# Side-chain swaps in a nanobody against a DUF971 protein

The target was a DUF971 domain-containing protein from Paraburkholderia.

Target sequence: MNTPLEVRNAPDALSLVWPSGETQRFAHADLRRACPCAACRSARLGGNTLEIAEAIRVREIAPMGYGVQLVFSDGHDRGIFPWRWFEQFDARR

Starting nanobody (numbered sequentially, without an antibody scheme): QVQLQESGGGLVQAGGSLRLSCAASGNTDDDDPVGWYRQAPGKEREFVAAILWGDETYYADSVKGRFTISRDNAKNTVYLQMNSLKPEDTAVYYCASDNLRYWGQGTQVTVSS

Predicted starting complex, target first:
């Protein structure tokens, strides 16, 4: 399993540094909109757009062994983001 | 409130197999991620395997190809099939759910050489 060397929570973005030297950056709101938990996926598949404040922040990052749990400033704590999720996501946009 | 109960641990010789069960009761959600973690004496608890929503599975590198996690939602039970056991797999195995909020009491696995 490919695991980042560093996960850094900056005021404007979450950054990951990979063993390859590649760095990804994710705006906090983008992470919240893309949350892979069951409720969030179901809402997206049903065509619903989540109302996400621009000021939303990742408040906590907890290691899970295969990725991280992200706790957001709106109280949403159901999101577990596997390392594979980050590897498959094109964050350069 | 969720309660988790592990079972299936025991003493086994190296190369043997065991199947652990994690039975959930209380206010359970069928899609909640469940993970197995283990802790040997004097060591930090480490990740073993997890099953997420949509039955996506993840394994620690040390157990890949030997362990298989699965879920039976009708029984509210998650299984860990452990094959080709090694002495270094000796630990108390814990299951956890709801972002590591709920933990079982643990089941001892001892692998003798």
């Amino acid at each position: 399993m490919n695991t980042p060397l560093e996960v850094r929570n900056a005021p404007d973005a979450l950054s990951l540094v990979w063993p390859s030297g590649e760095t990804q950056r994710f705006a906090h709101a983008d992470l919240r909109r893309a949350c892979p938990c069951a409720a969030c996926r179901s809402a997206r598949l049903g065509g619903n757009t989540l109302e996400i404040a621009e000021a939303i922040r990742v408040r906590e990052i907890a290691p899970m062994g295969y990725g991280v749990q992200l706790v957001f400033s709106d109280g949403h704590d159901r999101g577990i983001f596997p390392w594979r999720w980050f590897e498959q996501f094109d964050a350069r946009r | 409130q969720v309660q988790l109960q592990e079972s299936g641990g025991g003493l086994v010789q190296a190369g043997g197999s065991l199947r652990l069960s994690c039975a959930a009761s209380g206010n359970t959600d069928d899609d909640d991620p469940v993970g197995w973690y283990r802790q040997a004496p004097g060591k930090e608890r480490e990740f073993v395997a997890a099953i997420l929503w949509g039955d996506e599975t993840y394994y620690a590198d040390s157990v890949k190809g030997r362990f298989t996690i699965s879920r039976d939602n009708a029984k509210n039970t998650v299984y860990l099939q452990m094959n080709s056991l090694k002495p270094e797999d000796t630990a108390v195995y814990y299951c956890a759910s709801d972002n590591l909020r709920y933990w079982g009491q643990g089941t001892q696995v001892t692998v003798s050489s």

All structures and binding outcomes here were predicted by computer, and none was measured.

## 1. Pro33→Trp + Ala50→Tyr

Predicted binding fell far below that of the parent (the best design so far, here the starting nanobody). In the parent, Pro33 in CDR1 rested against target Ile80, and Ala50 in CDR2 against target Tyr66. The candidate could not be placed reliably on the target. Two large rings may have crowded spots that suited small side chains, though neither swap could be blamed alone.

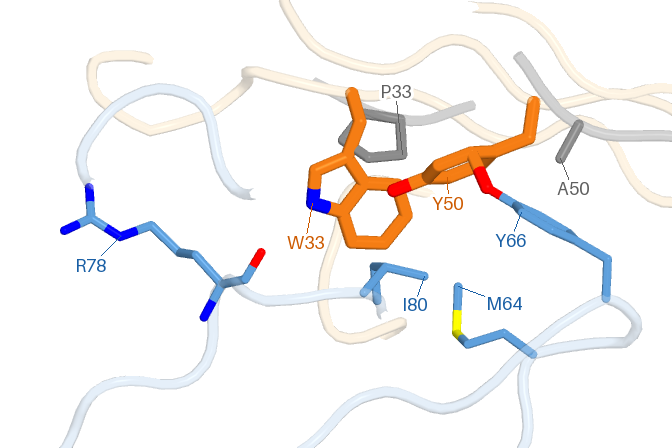
Pro33→Trp + Ala50→Tyr with target Met64, Tyr66, Arg78 and Ile80, showing old side chains in gray, new ones in orange and target residues in blue. The close-ups each come from a single predicted structure, whose polar contacts are dashed; a bond that most other predictions lack is treated as absent in the text.

## 2. Tyr58→Ser

This swap seemed to hurt binding in the prediction. Tyr58 in CDR2 had spanned target Tyr66, Pro82 and Arg84, whereas serine reached only Tyr66. The binder's Trp53 picked up target Pro82 and its Glu56 formed a salt bridge with target Arg84, but these gains apparently could not replace the ring's broad surface.

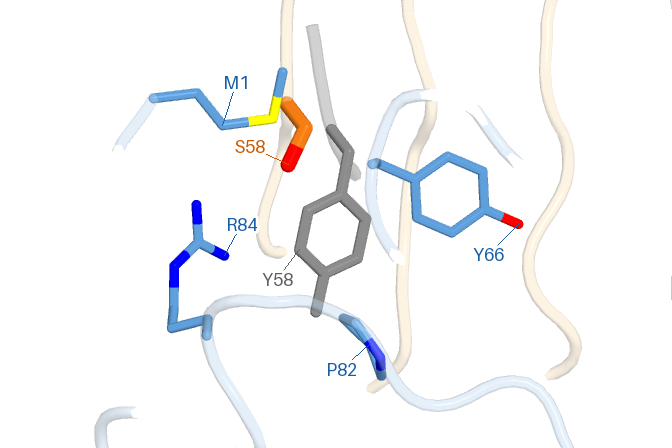
Tyr58→Ser with target Met1, Tyr66, Pro82 and Arg84.

## 3. Asp31→Ala + Ala50→Phe

Modelled engagement was sharply reduced, and no dependable binding pose emerged. Asp31 in CDR1 had made no lasting contact, while Ala50 had sat against target Tyr66. That made a second ring at position 50 the likelier culprit, although the lost charge at 31 could also have mattered.

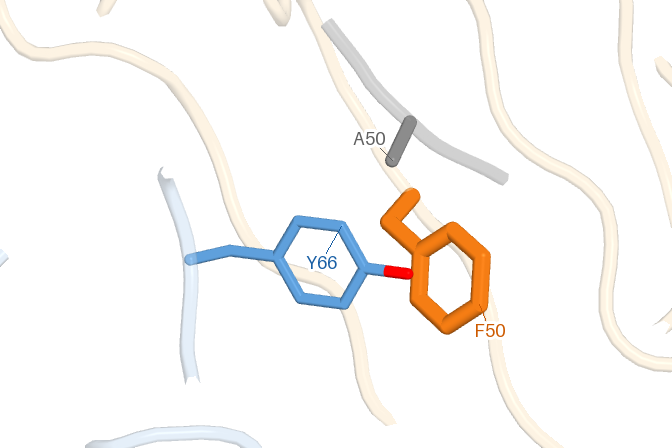
Ala50→Phe with target Tyr66.

## 4. Trp53→Phe + Arg101→Tyr

With these swaps, the binder was expected to grip less well. Trp53 in CDR2 had covered target Pro36, Cys37 and Ile80, but the smaller phenylalanine met only target Arg41. In CDR3, Arg101's salt bridge with target Asp77 gave way to a glancing touch from the uncharged tyrosine. Either loss could have explained the drop.

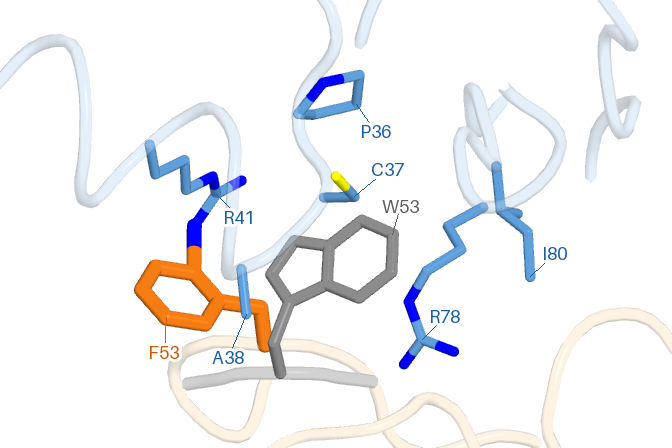
Trp53→Phe with target Pro36, Cys37, Ala38, Arg41, Arg78 and Ile80.

## 5. Thr28→Ile + Asn99→Leu

The candidate's predicted binding surpassed the parent's. Position 28 in CDR1 had no stable contact before or after. Asn99 in CDR3 had lain against target Gln69 and Ile80 and hydrogen-bonded to the backbone of target Asp77. Leucine gave up that bond but nestled among all three residues plus target Arg78.

Wider nonpolar packing was the plausible benefit, though an indirect contribution from Ile28 was not excluded. Both swaps were carried forward.

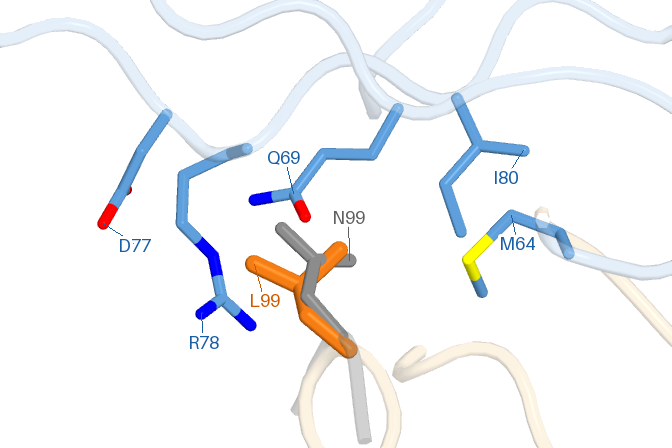
Asn99→Leu with target Met64, Gln69, Asp77, Arg78 and Ile80.

## 6. Asp31→Asn + Arg101→Ser

This pair looked harmful to modelled binding. Asp31 had only brushed target Ala38, and asparagine held no contact. Serine removed Arg101's unfavorable closeness to target Arg78, but also its salt bridge with target Asp77.

Elsewhere, binder Asp98 traded its salt bridge with target Arg78 for a hydrogen bond to target Tyr66, and framework Tyr37 lost its bond to the backbone of target Met64. Relieving the repulsion apparently did not cover these losses.

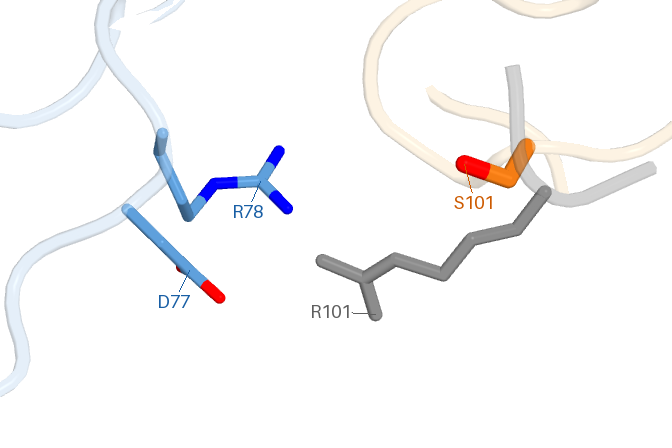
Arg101→Ser with target Asp77 and Arg78.

## 7. Leu99→Ala

Computed engagement was reduced relative to the parent. Alanine kept target Gln69 but no longer reached Asp77, Arg78 or Ile80. New CDR1 contacts, including a salt bridge from Asp29 to target Arg78, did not make up the difference. As a lone swap, this supported the idea that leucine's bulk was useful here.

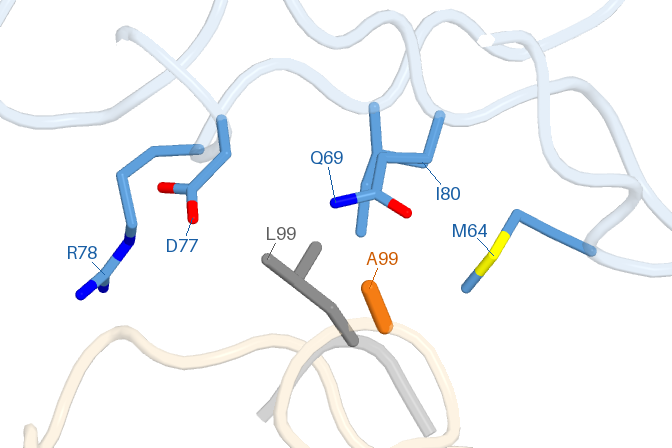
Leu99→Ala with target Met64, Gln69, Asp77, Arg78 and Ile80.

## 8. Ala50→Phe + Leu100→Val

The predicted grip was much weaker. Phe50 still touched target Tyr66, but the shorter valine in CDR3 lost Leu100's hold on target Met64. The binder's Tyr37 also lost its bond to that residue's backbone, its Trp53 left target Ile80, and CDR1 contacts were reshuffled.

A ring at 50 may have pushed the binder out of position. That fitted all three candidates carrying one, although each had a second swap.

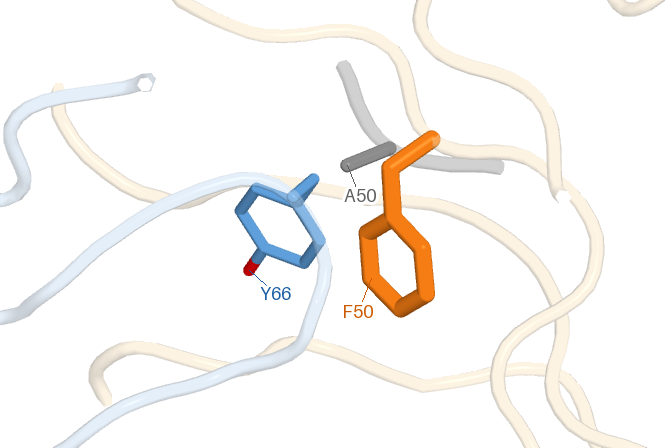
Ala50→Phe with target Tyr66.

## 9. Leu100→Met

Predicted binding resembled the parent's, and leucine stayed. Methionine left target Met64 and only grazed target Arg78. However, binder Asp98 took over the Met64 contact and hydrogen-bonded to target Tyr66, while binder Asp29 formed a salt bridge with Arg78 as Asp98 lost its own. The rearrangement seemed to balance out.

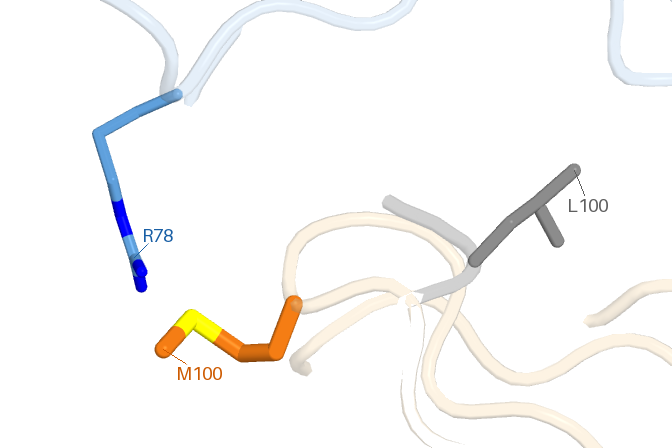
Leu100→Met with target Arg78, the old binder superimposed on the new pose.

## 10. Tyr58→Ile + Leu99→Asp

These swaps seemed to damage modelled binding badly. Like serine earlier, Ile58 kept target Tyr66 but lost Pro82 and Arg84. Asp99 hydrogen-bonded to target Gln69, yet abandoned leucine's wider packing and put a negative charge beside target Asp77. Both swaps probably cost something, and new salt bridges to target Arg41 and Arg84 did not rescue the candidate.

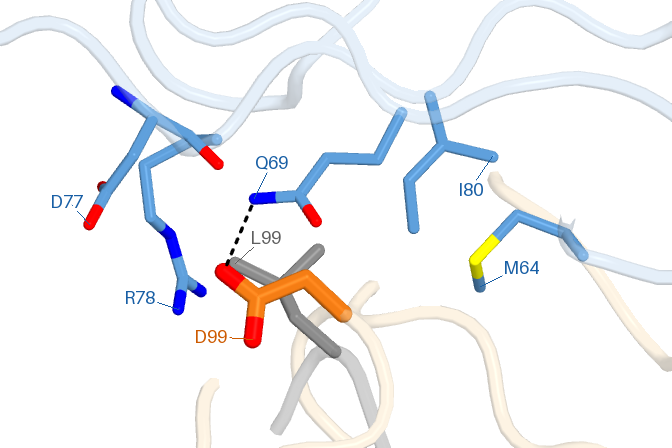
Leu99→Asp with target Met64, Gln69, Asp77, Arg78 and Ile80.

## 11. Pro33→Asp

Computed engagement improved, and this candidate became the parent. Aspartate lay against target Ile80 as proline had, without forming a salt bridge. The gains appeared in CDR2, where Leu52 reached target Ile80 and Trp53 reached target Arg41. Removing proline's backbone constraint may have let the loops settle differently, but the contacts at 33 itself did not explain the gain.

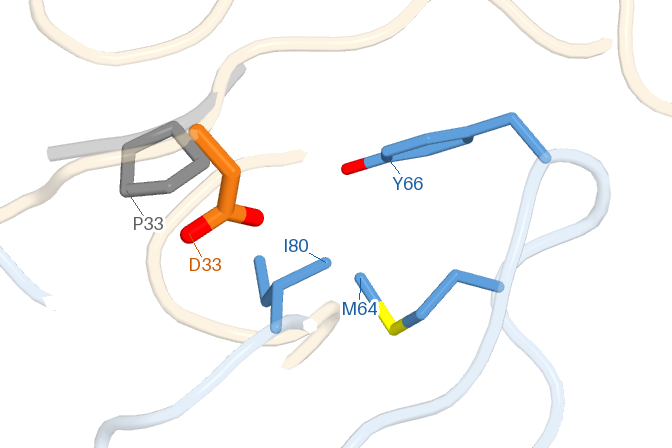
Pro33→Asp with target Met64, Tyr66 and Ile80.

## 12. Trp53→Tyr + Gly54→Ile

With this CDR2 pair, the binder was predicted to grip better. Trp53 had been leaning on target Ala38 and Arg41. Tyrosine kept both, added Cys37, and hydrogen-bonded to the target backbone at Pro36, Cys37 and Ala38. Ile54 settled against target Arg41, where glycine had offered no contact. Binder Asp29 also gained a salt bridge with target Arg78, while Leu52 let go of target Ile80.

A hydroxyl-tipped ring plausibly suited this exposed backbone, and isoleucine could cover the nonpolar part of the arginine. The credit could not be divided, and both swaps were kept.

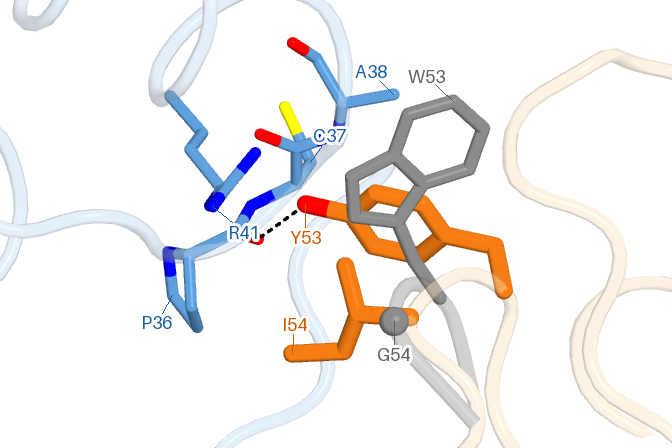
Trp53→Tyr + Gly54→Ile with target Pro36, Cys37, Ala38 and Arg41.

## 13. Tyr53→Asp + Thr57→Glu

Expected binding was about level with the parent's, so neither swap was adopted. Asp53 replaced tyrosine's packing and backbone bonds with a salt bridge to target Arg41, which binder Ile54 no longer touched. Position 57 in CDR2 kept its hydrogen bond to target Arg84, made through its own backbone. Charge pairing may have compensated for the ring, though Glu57 could have contributed too.

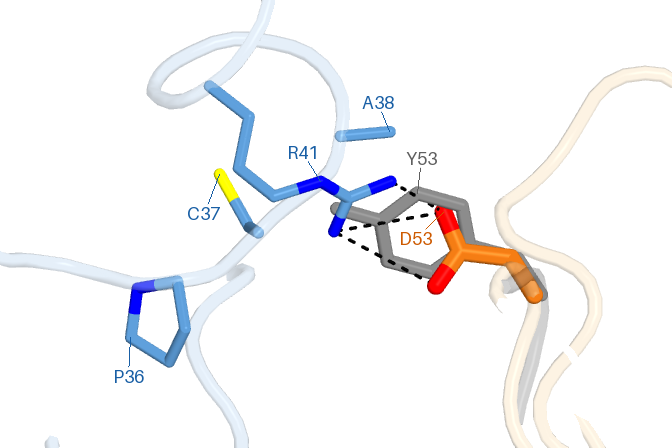
Tyr53→Asp with target Pro36, Cys37, Ala38 and Arg41.

## 14. Ile54→Glu + Leu100→Arg

This pair appeared to weaken predicted binding. Glu54 exchanged packing on target Arg41 for a salt bridge, and Arg100 kept target Met64 while adding a hydrogen bond to the backbone of target Pro63.

Other salt bridges formed, but binder Asp29 and Asp31 lost theirs with target Arg78, and Tyr53 lost its bond to target Cys37. With gains and losses so mixed, the contacts gave no clear cause. One possibility was that the new charges cost more to strip of water than they repaid.

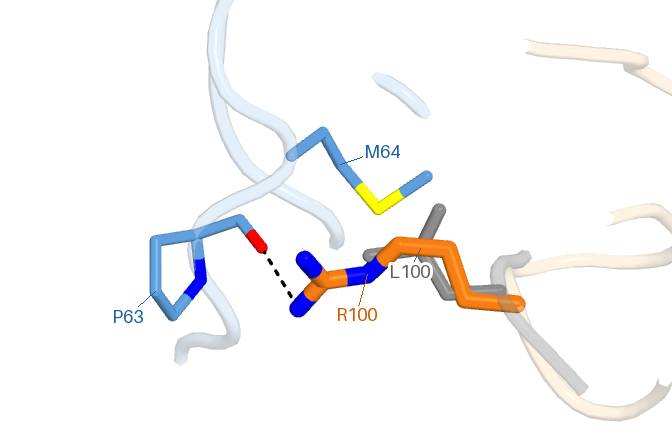
Leu100→Arg with target Pro63 and Met64.

## 15. Tyr53→Val

Modelled engagement dropped relative to the parent. Valine merely skimmed target Ala38, losing the packing on Cys37 and Arg41 and the bonds to the target backbone. It had neither tyrosine's reach and hydroxyl nor aspartate's charge, which likely explained the loss. This lone swap showed that Tyr53 mattered to the parent's predicted binding.

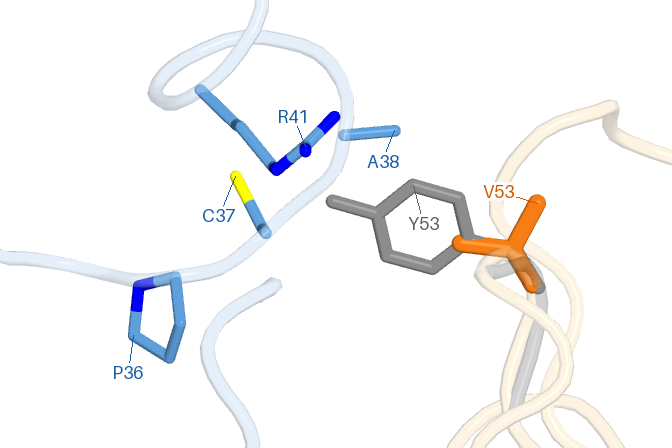
Tyr53→Val with target Pro36, Cys37, Ala38 and Arg41.

## 16. Thr57→Ile + Tyr58→Trp

The expected grip was far worse. Ile57 lost the backbone hydrogen bond to target Arg84, while Trp58 retained tyrosine's contacts with target Tyr66, Pro82 and Arg84. Binder Arg101 even gained a salt bridge with target Asp77. The larger ring or the isoleucine may have displaced the backbone, but the contacts did not account for so steep a fall.

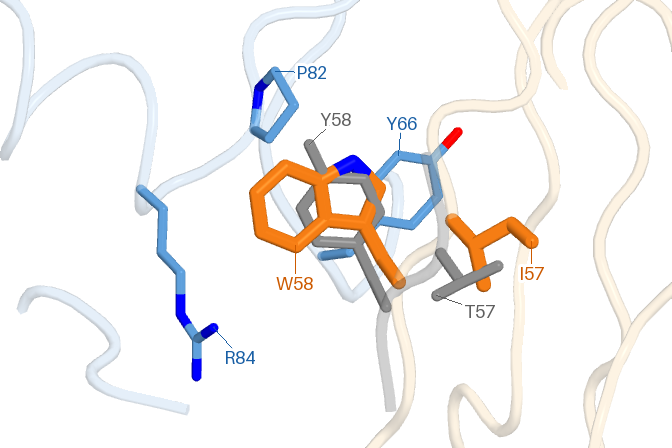
Thr57→Ile + Tyr58→Trp with target Tyr66, Pro82 and Arg84.

## 17. Tyr58→His

Predicted binding was similar to the parent's, and tyrosine was retained. Histidine still covered target Tyr66, Pro82 and Arg84, although some contacts slipped elsewhere, including that of binder Ile54 with target Arg41. Set beside serine, isoleucine and tryptophan, this suggested that a single flat ring suited the spot.

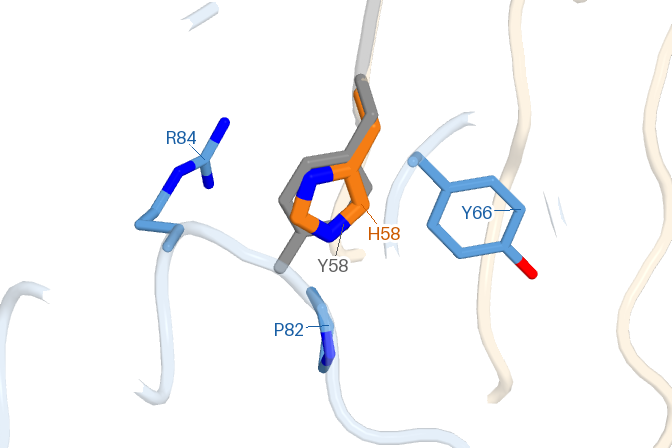
Tyr58→His with target Tyr66, Pro82 and Arg84.

## 18. Tyr53→Trp + Leu100→Gly

These swaps seemed very costly to computed binding. Tryptophan still lay against target Cys37, Ala38 and Arg41 but made none of tyrosine's backbone bonds. Glycine left target Met64 almost untouched and probably loosened CDR3. Binder Asp29 also lost target Arg78, and Ile54 lost target Arg41. The damage may have come from both loops.

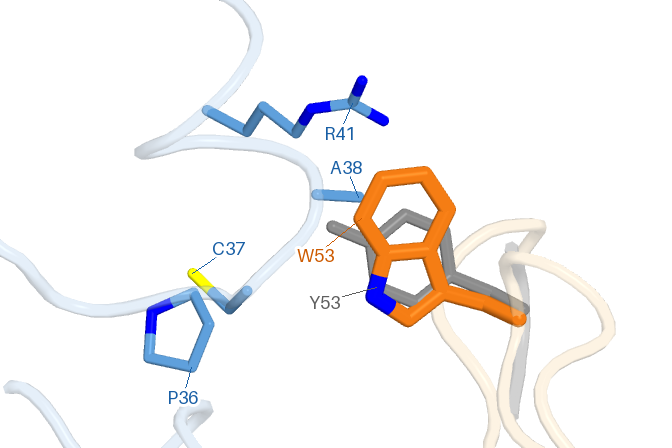
Tyr53→Trp with target Pro36, Cys37, Ala38 and Arg41.

## What this target wants from a binder

The best design was candidate 12, carrying Thr28→Ile + Pro33→Asp + Trp53→Tyr + Gly54→Ile + Asn99→Leu. Its interface was modelled with confidence, and its predicted binding was far better than the starting nanobody's.

Final sequence: QVQLQESGGGLVQAGGSLRLSCAASGNIDDDDDVGWYRQAPGKEREFVAAILYIDETYYADSVKGRFTISRDNAKNTVYLQMNSLKPEDTAVYYCASDLLRYWGQGTQVTVSS

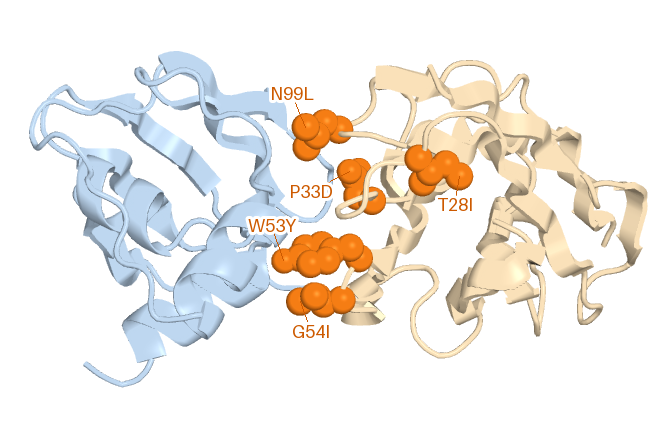
The whole final complex, with the target in pale blue, the binder in pale orange and side chains that differ from the start as orange spheres.

In CDR2, the predictions favored Tyr53 for packing and hydrogen bonding along target Pro36 to Ala38, with Ile54 against target Arg41. Aspartate at 53 was tolerated alongside Glu57. Position 58 did best with tyrosine or histidine across target Tyr66, Pro82 and Arg84, next to the backbone bond from 57.

In CDR3, they favored leucine at 99 among target Gln69, Arg78 and Ile80, and leucine at 100 against target Met64, with methionine a comparable alternative. Binder Asp29, Asp31 and Asp98 paired with target Arg78, and aspartate beat proline at 33. Framework Tyr37, Phe47 and Asp61, never varied, held the target at Met1 and from Met64 to Tyr66.

The predictions disfavored trimming 53 to valine, 58 to serine or 99 to alanine. With less certainty, because the swaps came in pairs, they argued against rings at 50, tryptophan at 33 or 58, an acid at 99 beside target Asp77, short side chains at 100, and replacing Arg101. Extra salt bridges alone were a poor guide, and the favored designs kept close packing with polar groups placed to meet a partner.